Target, an ArsR family transcriptional regulator from Natrialbaceae: MCGYPLVICMSQVHDELYEVVSNVQRRQLLFALLEDSPKPDSPEELDTPPDSTKSEESIRIEYRHVHLPKLDEQGFINWFPKMNYVEQGPKFDEVESTLELLAEHHKELAKVK

Starting minibinder: NEIKKLLKKAKKLEKKLFELFKKAKNNKDFQKEFFKVYKIYVKLLLKFSKIILKEIKDDDDDDDDDDKKKKKIIYFIDNMLIMAIILKLKLSQ

The two are predicted to dock like this:
Amino acid sequence: MCGYPLVICMSQVHDELYEVVSNVQRRQLLFALLEDSPKPDSPEELDTPPDSTKSEESIRIEYRHVHLPKLDEQGFINWFPKMNYVEQGPKFDEVESTLELLAEHHKELAKVK
Amino acid sequence: NEIKKLLKKAKKLEKKLFELFKKAKNNKDFQKEFFKVYKIYVKLLLKFSKIILKEIKDDDDDDDDDDKKKKKIIYFIDNMLIMAIILKLKLSQ
Repeated sequence: MCGYPLVICMSQVHDELYEVVSNVQRRQLLFALLEDSPKPDSPEELDTPPDSTKSEESIRIEYRHVHLPKLDEQGFINWFPKMNYVEQGPKFDEVESTLELLAEHHKELAKVK
Repeated sequence: NEIKKLLKKAKKLEKKLFELFKKAKNNKDFQKEFFKVYKIYVKLLLKFSKIILKEIKDDDDDDDDDDKKKKKIIYFIDNMLIMAIILKLKLSQ
């Protein structure tokens, strides 16, 4: 998480919530669940971070084998791999305020022009 | 120019936010100062985002690369904002 030019290096400040929300694929899913739950566990499009050199196939493998299990283990989602669905988990309310404030920023940005 | 000035100011405010956060745990005066700087920082990031979106539009490339460029820049600004929001929420409890 230290690859951003304006952000103080997170290796000096460990925060579970920042770690979870700062990844673009995890953030994309959490926003989708904030809007409407449940969701399919394989979205049609996945966002990519700006410094990624990974193929789309590699990103999708990482999503299913790293990000979904991570969010499920931490309690932010409930993942049902046999049913191919995800839903909000028991700890989703812990990330909800952060997502809502970020969504407010995006809403203000959409008013440009 | 304007973007370079905004970036320099954003870096300065981000550093100040983190310094105030560390001091604010047990001190209401630093907490009040943190929230004051936070509001300025969020406003600055919004202005930054608006300017970036206008510049990409003015380049007038009708390619998918414009959408990727916008996504890249919004991604960086979102991560800056996420850090600030989390710090604010921790102090607000």

All structures and effects on binding described here are computed predictions, not laboratory measurements.

## Variant 1: I77D and K88Y

Applied to the starting binder, I77D and K88Y are predicted to be strongly detrimental to binding. Binder Ile77 and Lys88, both in helix 3, only graze target His105 and Leu101, respectively, yet the variant cannot be placed reliably on the target. A carboxylate may be poorly tolerated in place of hydrophobic Ile77, although neither change is isolated. The starting design remains the template for further changes.

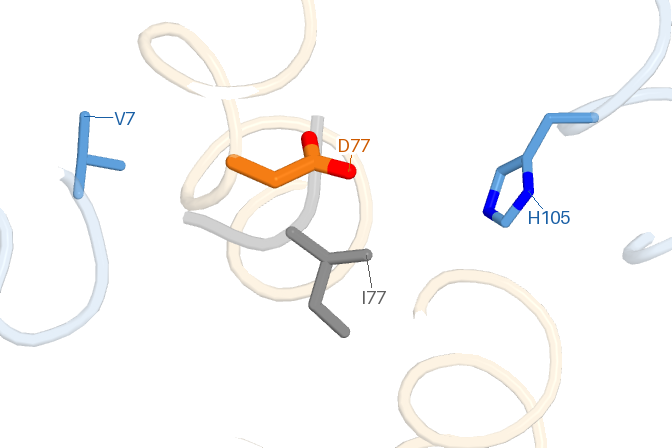
I77D overlaid on the earlier pose near target Val7 and His105, with the old side chain gray, the new one orange and target residues blue. Dashes in these pictures mark polar contacts in a single prediction; only those that persist from model to model count as bonds in the text.

## Variant 2: K22E and D78E

Together, K22E and D78E are expected to leave the binder holding the target more tightly. In helix 3, binder Asp78 lies against target Leu102 and hydrogen-bonds to His106. Glu78 keeps both interactions and adds a salt bridge to target Arg27, plausibly because its extra methylene extends the carboxylate's reach. Binder position 22, in helix 1, makes no stable contact in either form. This variant becomes the template.

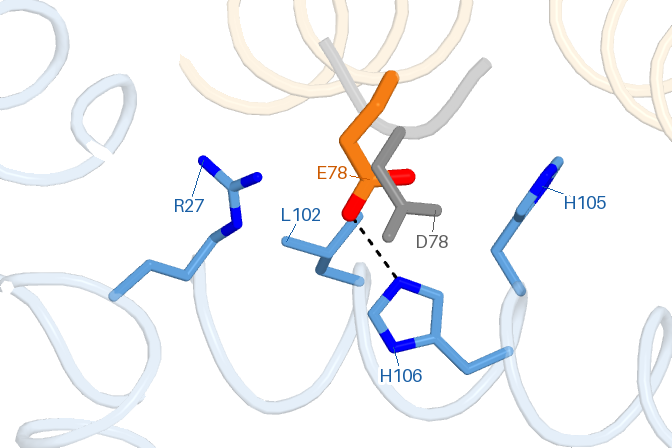
D78E with target Arg27, Leu102, His105 and His106.

## Variant 3: S49V and Y75F

The S49V, Y75F variant looks, as modelled, neither better nor worse than the template. Binder Val49 in helix 2 meets target Leu109 as serine does, while Phe75 in helix 3 retains target Val24 and Pro50 and adds Pro49. Neither lost hydroxyl appears essential. The template is unchanged.

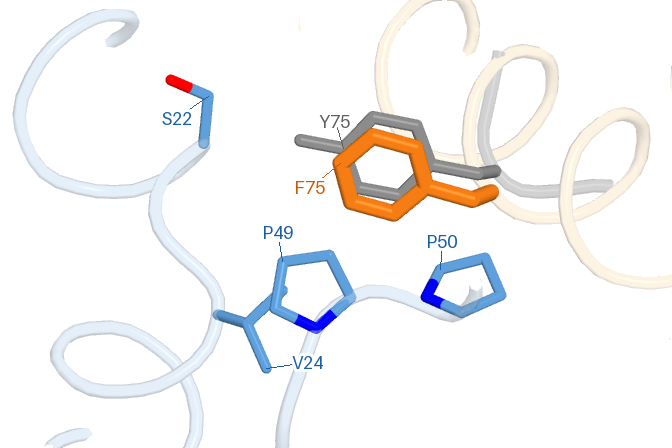
Y75F with target Val24, Pro49 and Pro50.

## Variant 4: L53G and K57R

With L53G and K57R in helix 2, the binder is predicted to rank below the template. Glycine removes the side chain that covers target Leu109 and may loosen the helix. Binder Lys57 hydrogen-bonds to the backbone of target Val112 and Lys113, whereas Arg57, in a shifted pose, pairs with target Glu108 but approaches the like-charged Lys111. Both changes are discarded.

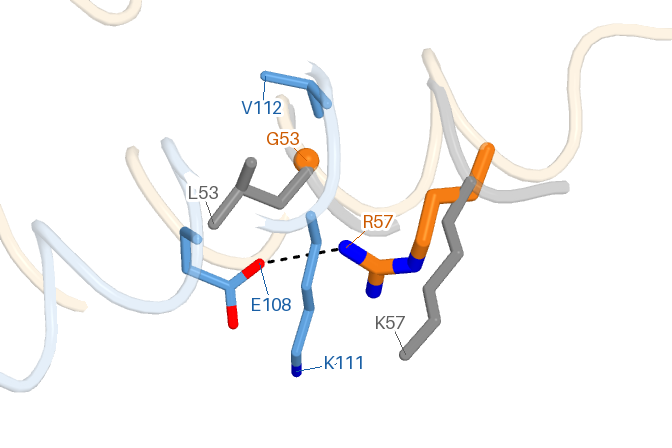
K57R and L53G near target Glu108, Lys111 and Val112, with the old binder overlaid on the new pose.

## Variant 5: L53N and K69Q

L53N and K69Q are predicted to be neutral for binding. Binder position 53 loses target Leu109, and position 69 in helix 3 loses target Cys2. Meanwhile, binder Tyr38 and Val42 engage target His105, which may compensate. The template is retained.

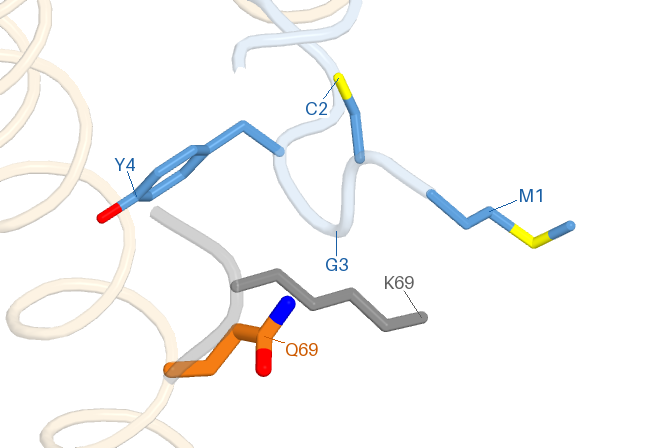
K69Q with target Met1, Cys2, Gly3 and Tyr4.

## Variant 6: L7Q and E78D

L7Q and E78D are expected to loosen binding. Binder Leu7 in helix 1 only brushes target Pro5, and Gln7 has no stable partner. Returning to Asp78 preserves the hydrogen bond to target His106 but forfeits Arg27 and Leu102, supporting the inference that glutamate's length matters. Neither change is kept.

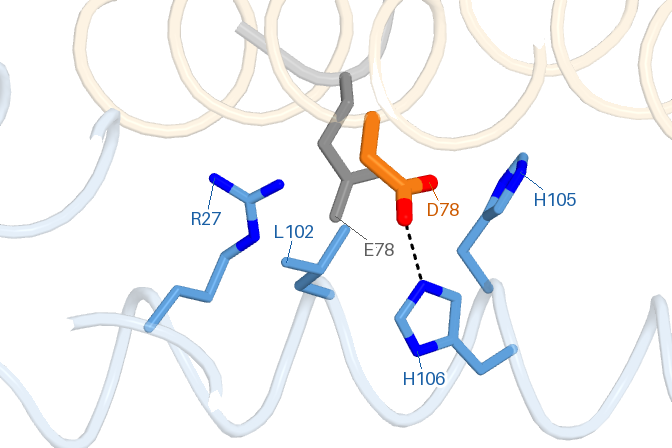
E78D with target Arg27, Leu102, His105 and His106.

## Variant 7: L89H and K90R

The L89H, K90R variant is modelled as a worse binder than the template. Near the end of helix 3, binder Leu89 rests against target Ser97, Thr98 and Leu101, while His89 only skims Ser97. Arg90 preserves lysine's salt bridge to target Asp15, so a poorly fitting imidazole ring is the likelier cause. The template stands.

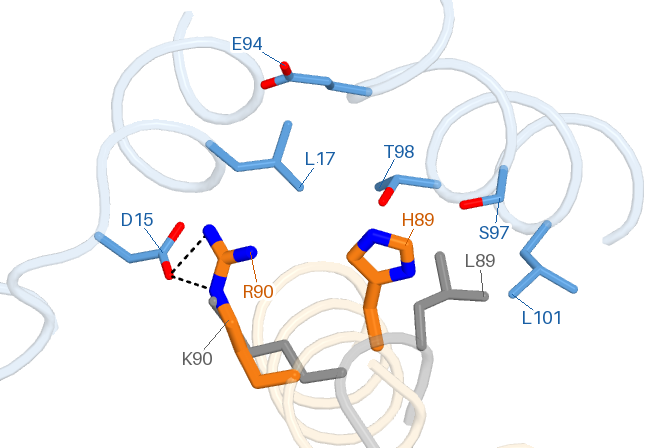
L89H and K90R with target Asp15, Ser97, Thr98 and Leu101.

## Variant 8: L46T and E78Y

With L46T and E78Y, predicted binding falls far below that of the template. Binder Leu46 in helix 2 spans target His105, Glu108 and Leu109, whereas the smaller Thr46 offers only a hydrogen bond to His105. Binder Tyr78 keeps glutamate's neighbours but cannot form the salt bridge to target Arg27. Lost coverage and lost charge may both contribute, and the pair is dropped.

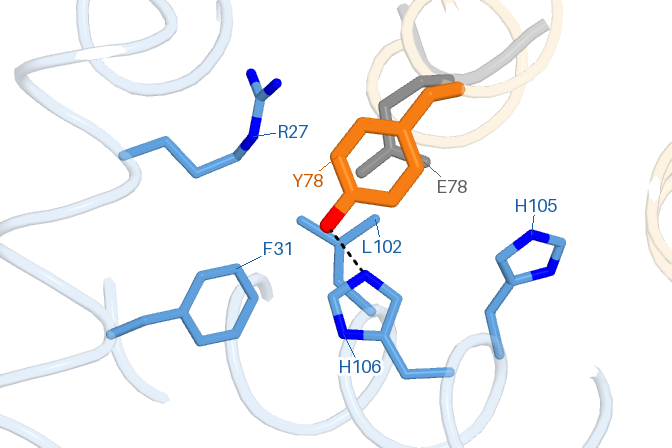
E78Y with target Arg27, Phe31, Leu102 and His106.

## Variant 9: L46Y and N79E

Applied to the template, L46Y and N79E are predicted to be detrimental. Binder Tyr46 retains leucine's contacts and adds a hydrogen bond to target His105. In helix 3, binder Asn79 lightly touches target Met10, Tyr18, Ser22 and Arg27, but Glu79 finds no stable partner. The pose shifts, and binder Lys50 and Leu53 lose their contacts. The new charge may be responsible, although this pair alone cannot establish that. The template is unchanged.

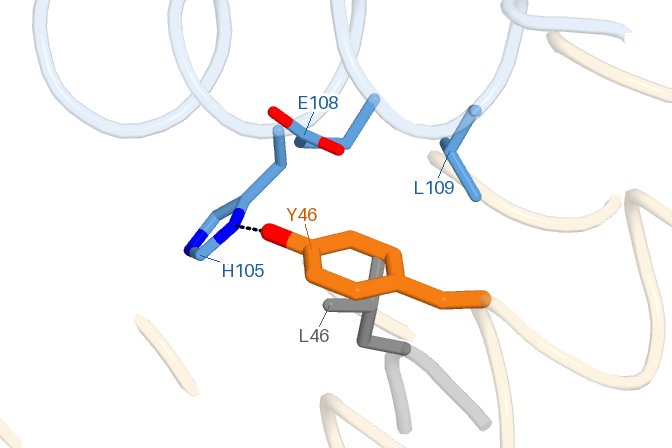
L46Y with target His105, Glu108 and Leu109.

## Variant 10: L7N and K71Y

L7N and K71Y are expected to leave binding much weaker. Binder Asn7 meets target Pro5 more fully than leucine does, and Tyr71 in helix 3 contacts target Pro50 as lysine does. Elsewhere, binder Leu46 loses target Glu108 while binder Val42 gains His105. These small differences do not explain the outcome. Neither change is retained.

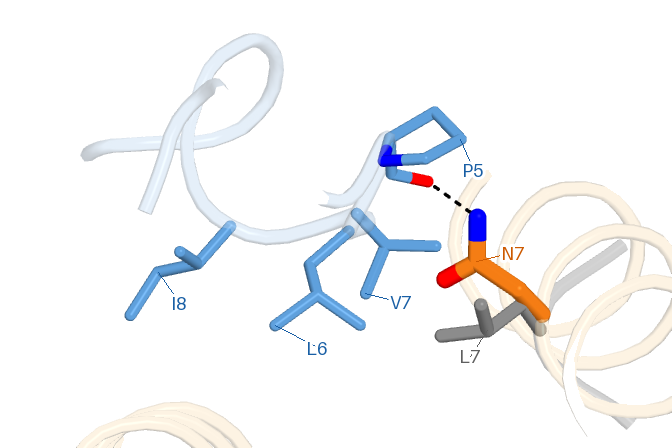
L7N with target Pro5, Leu6, Val7 and Ile8.

## Variant 11: L81I and I82W

In the prediction, the L81I, I82W variant looks like a far worse binder than the template. In helix 3, binder Leu81 contacts target Leu102 and His105, and binder Ile82 nestles among target Tyr18, Val21, Arg27 and Leu102. The variant yields no trustworthy complex. Tryptophan is plausibly too bulky for this site, though altered branching at position 81 may contribute. Both are discarded.

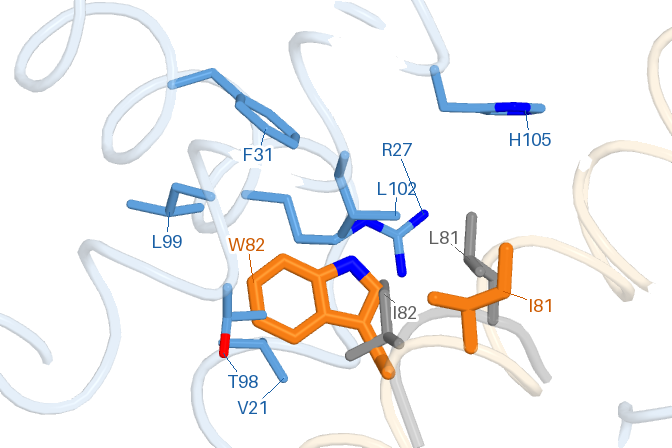
I82W and L81I with target Val21, Arg27, Leu102 and His105.

## Variant 12: K50W and I85L

With K50W and I85L, the binder is computed to rank far below the template. Binder Lys50 in helix 2 lies against target Val112, and Ile85 in helix 3 against target Thr98, Leu101 and Leu102. The variant's placement is too uncertain to assign contacts. Either added bulk at position 50 or lost β-branching at 85 could disturb the fit. The template stands.

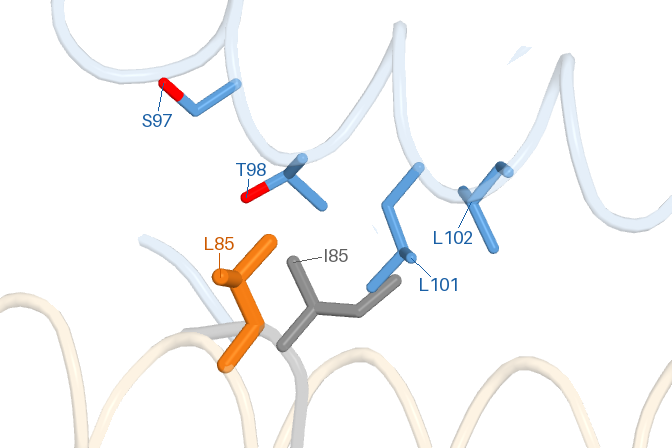
I85L with target Ser97, Thr98, Leu101 and Leu102.

## Variant 13: E78Q and L89H

E78Q and L89H are predicted to be highly detrimental to binding. No dependable pose emerges. Glutamine matches binder Glu78 in length but lacks the charge that pairs with target Arg27, and His89 already covers the target's Ser97 to Leu101 surface poorly in variant 7. The two defects may compound, and neither change is carried forward.

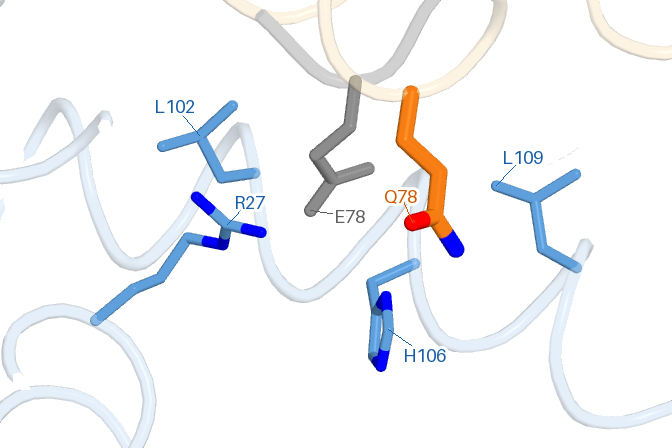
E78Q with target Arg27, Leu102, His106 and Leu109.

## Variant 14: Y38L and K69N

Y38L and K69N are expected to leave the binder less tightly bound. Binder position 38 in helix 2 has no stable contact before or after, and Asn69 loses lysine's contact with target Cys2. The binder repositions, gaining contacts through helix 1 while its Leu46 and Ser49 leave target Leu109, which suggests an indirect effect. The template is retained.

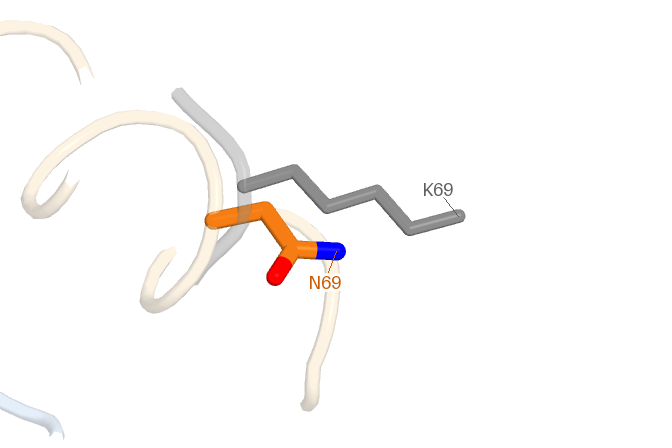
K69N, with the old binder overlaid on the new pose and no target residue near enough to draw.

## Variant 15: L6T and L46Y

The L6T, L46Y variant is modelled as a better binder than the template. Binder position 6 in helix 1 makes no lasting contact in either form. Binder Tyr46 covers target Glu108 and Leu109, as leucine does, and also hydrogen-bonds to His105. In the shifted pose, binder Leu53 moves from target Leu109 to Val112, and binder Lys70 bonds to the backbone of target Ala110. A ring bearing a hydroxyl seems suited to this partly polar surface, which points toward N79E as the liability in variant 9. This variant becomes the template.

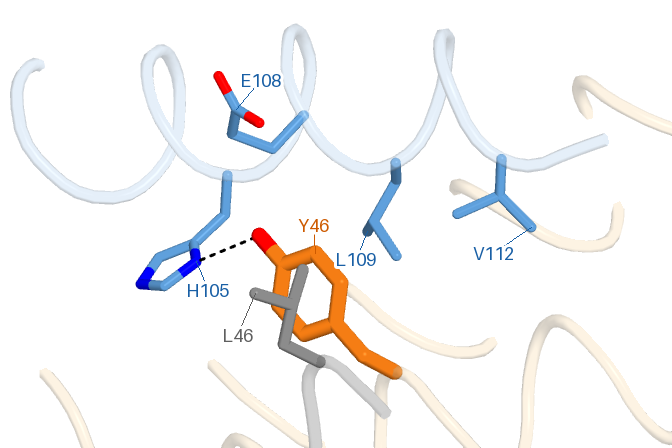
L46Y with target His105, Glu108, Leu109 and Val112.

## Variant 16: I85T and L89T

With I85T and L89T, the binder is predicted to rank above the template. Binder Thr85 gives up target Thr98, keeps Leu101 and Leu102, and adds a hydrogen bond to His105. Binder Thr89 retains target Thr98 and Leu101 but not Ser97. Binder Tyr38 and Val42 also close around target His105. Threonine may suit these sites because its methyl group maintains nonpolar contact while its hydroxyl offers a polar partner. Both changes enter the template.

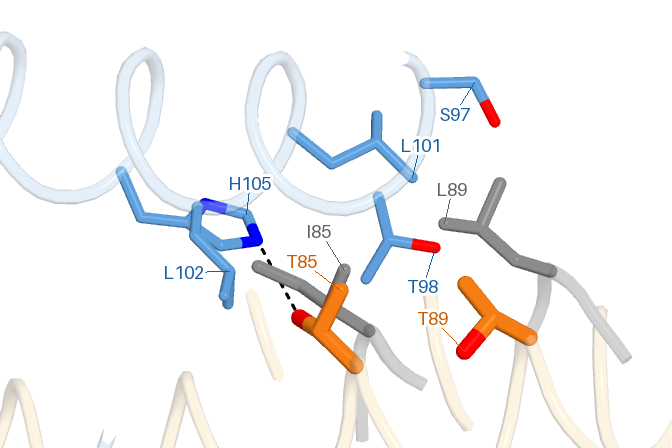
I85T and L89T with target Thr98, Leu101, Leu102 and His105.

## Variant 17: L53F and I77V

Applied to this template, L53F and I77V are predicted to be strongly detrimental. Binder Phe53 adds target Leu109 to leucine's contact with Val112, while binder position 77 moves from target Leu109 to His105. The pose changes, and target His105 loses its hydrogen bonds with binder Tyr38 and Tyr46 and its contact with Val42. Disruption of this cluster may outweigh the new contacts. Neither change is kept.

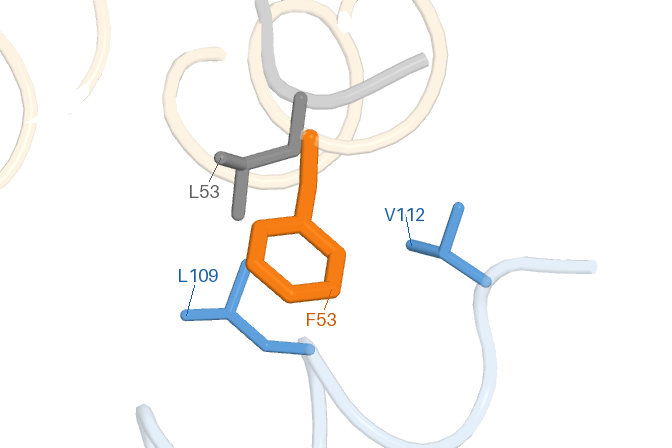
L53F near target Leu109 and Val112, with the old binder overlaid on the new pose.

## Variant 18: Y46K and E78D

Y46K and E78D are expected to weaken binding greatly. Binder Lys46 still touches target His105 but lacks tyrosine's hydrogen bond and its coverage of Glu108 and Leu109. Binder Asp78 again misses target Arg27, and in the altered pose binder Tyr38 and Val42 release target His105. Weakening both sites plausibly explains the large decline. The template is unchanged.

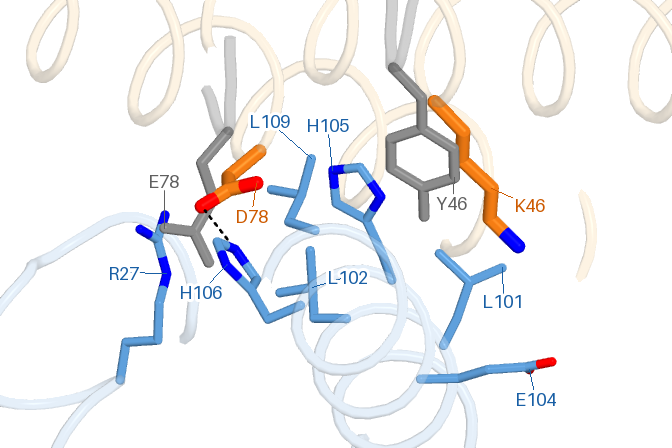
E78D and Y46K with target Arg27, Leu102, His105, His106 and Leu109.

## Final design and target preferences

The best design is variant 16, which carries L6T, K22E, L46Y, D78E, I85T and L89T and is predicted to bind far better than the starting design.

Final sequence: NEIKKTLKKAKKLEKKLFELFEKAKNNKDFQKEFFKVYKIYVKLLYKFSKIILKEIKDDDDDDDDDDKKKKKIIYFIENMLIMATILKTKLSQ

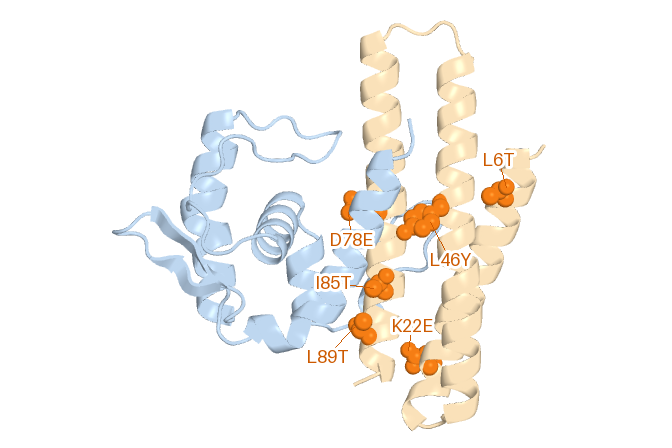
The final complex, with the target pale blue, the binder pale orange and side chains that differ from the start as orange spheres.

The predictions favor an interface carried by binder helix 3 and supported by helix 2. Its nonpolar core places binder Ile82, Met83 and Ile86 against target Tyr18, Leu81 against target His105, and Ile74 and Ile77 against target Leu109. At the edges, binder Lys72 and Lys90 pair with target Asp51 and Asp15.

Binder position 78 favors glutamate, which has both the reach and the charge for target Arg27 while bonding to His106. Target His105 is best surrounded by hydroxyl-bearing side chains, here binder Tyr38, Tyr46 and Thr85. Binder position 89 accepts leucine or threonine against target Thr98 and Leu101, and position 75 accepts tyrosine or phenylalanine.

The predictions disfavor shortening or neutralizing binder Glu78, acidic residues at 77 or 79, histidine at 89, threonine or lysine at 46, glycine at 53, and large aromatics at 50, 53 or 82. Because all changes come in pairs, each single-position preference remains an inference.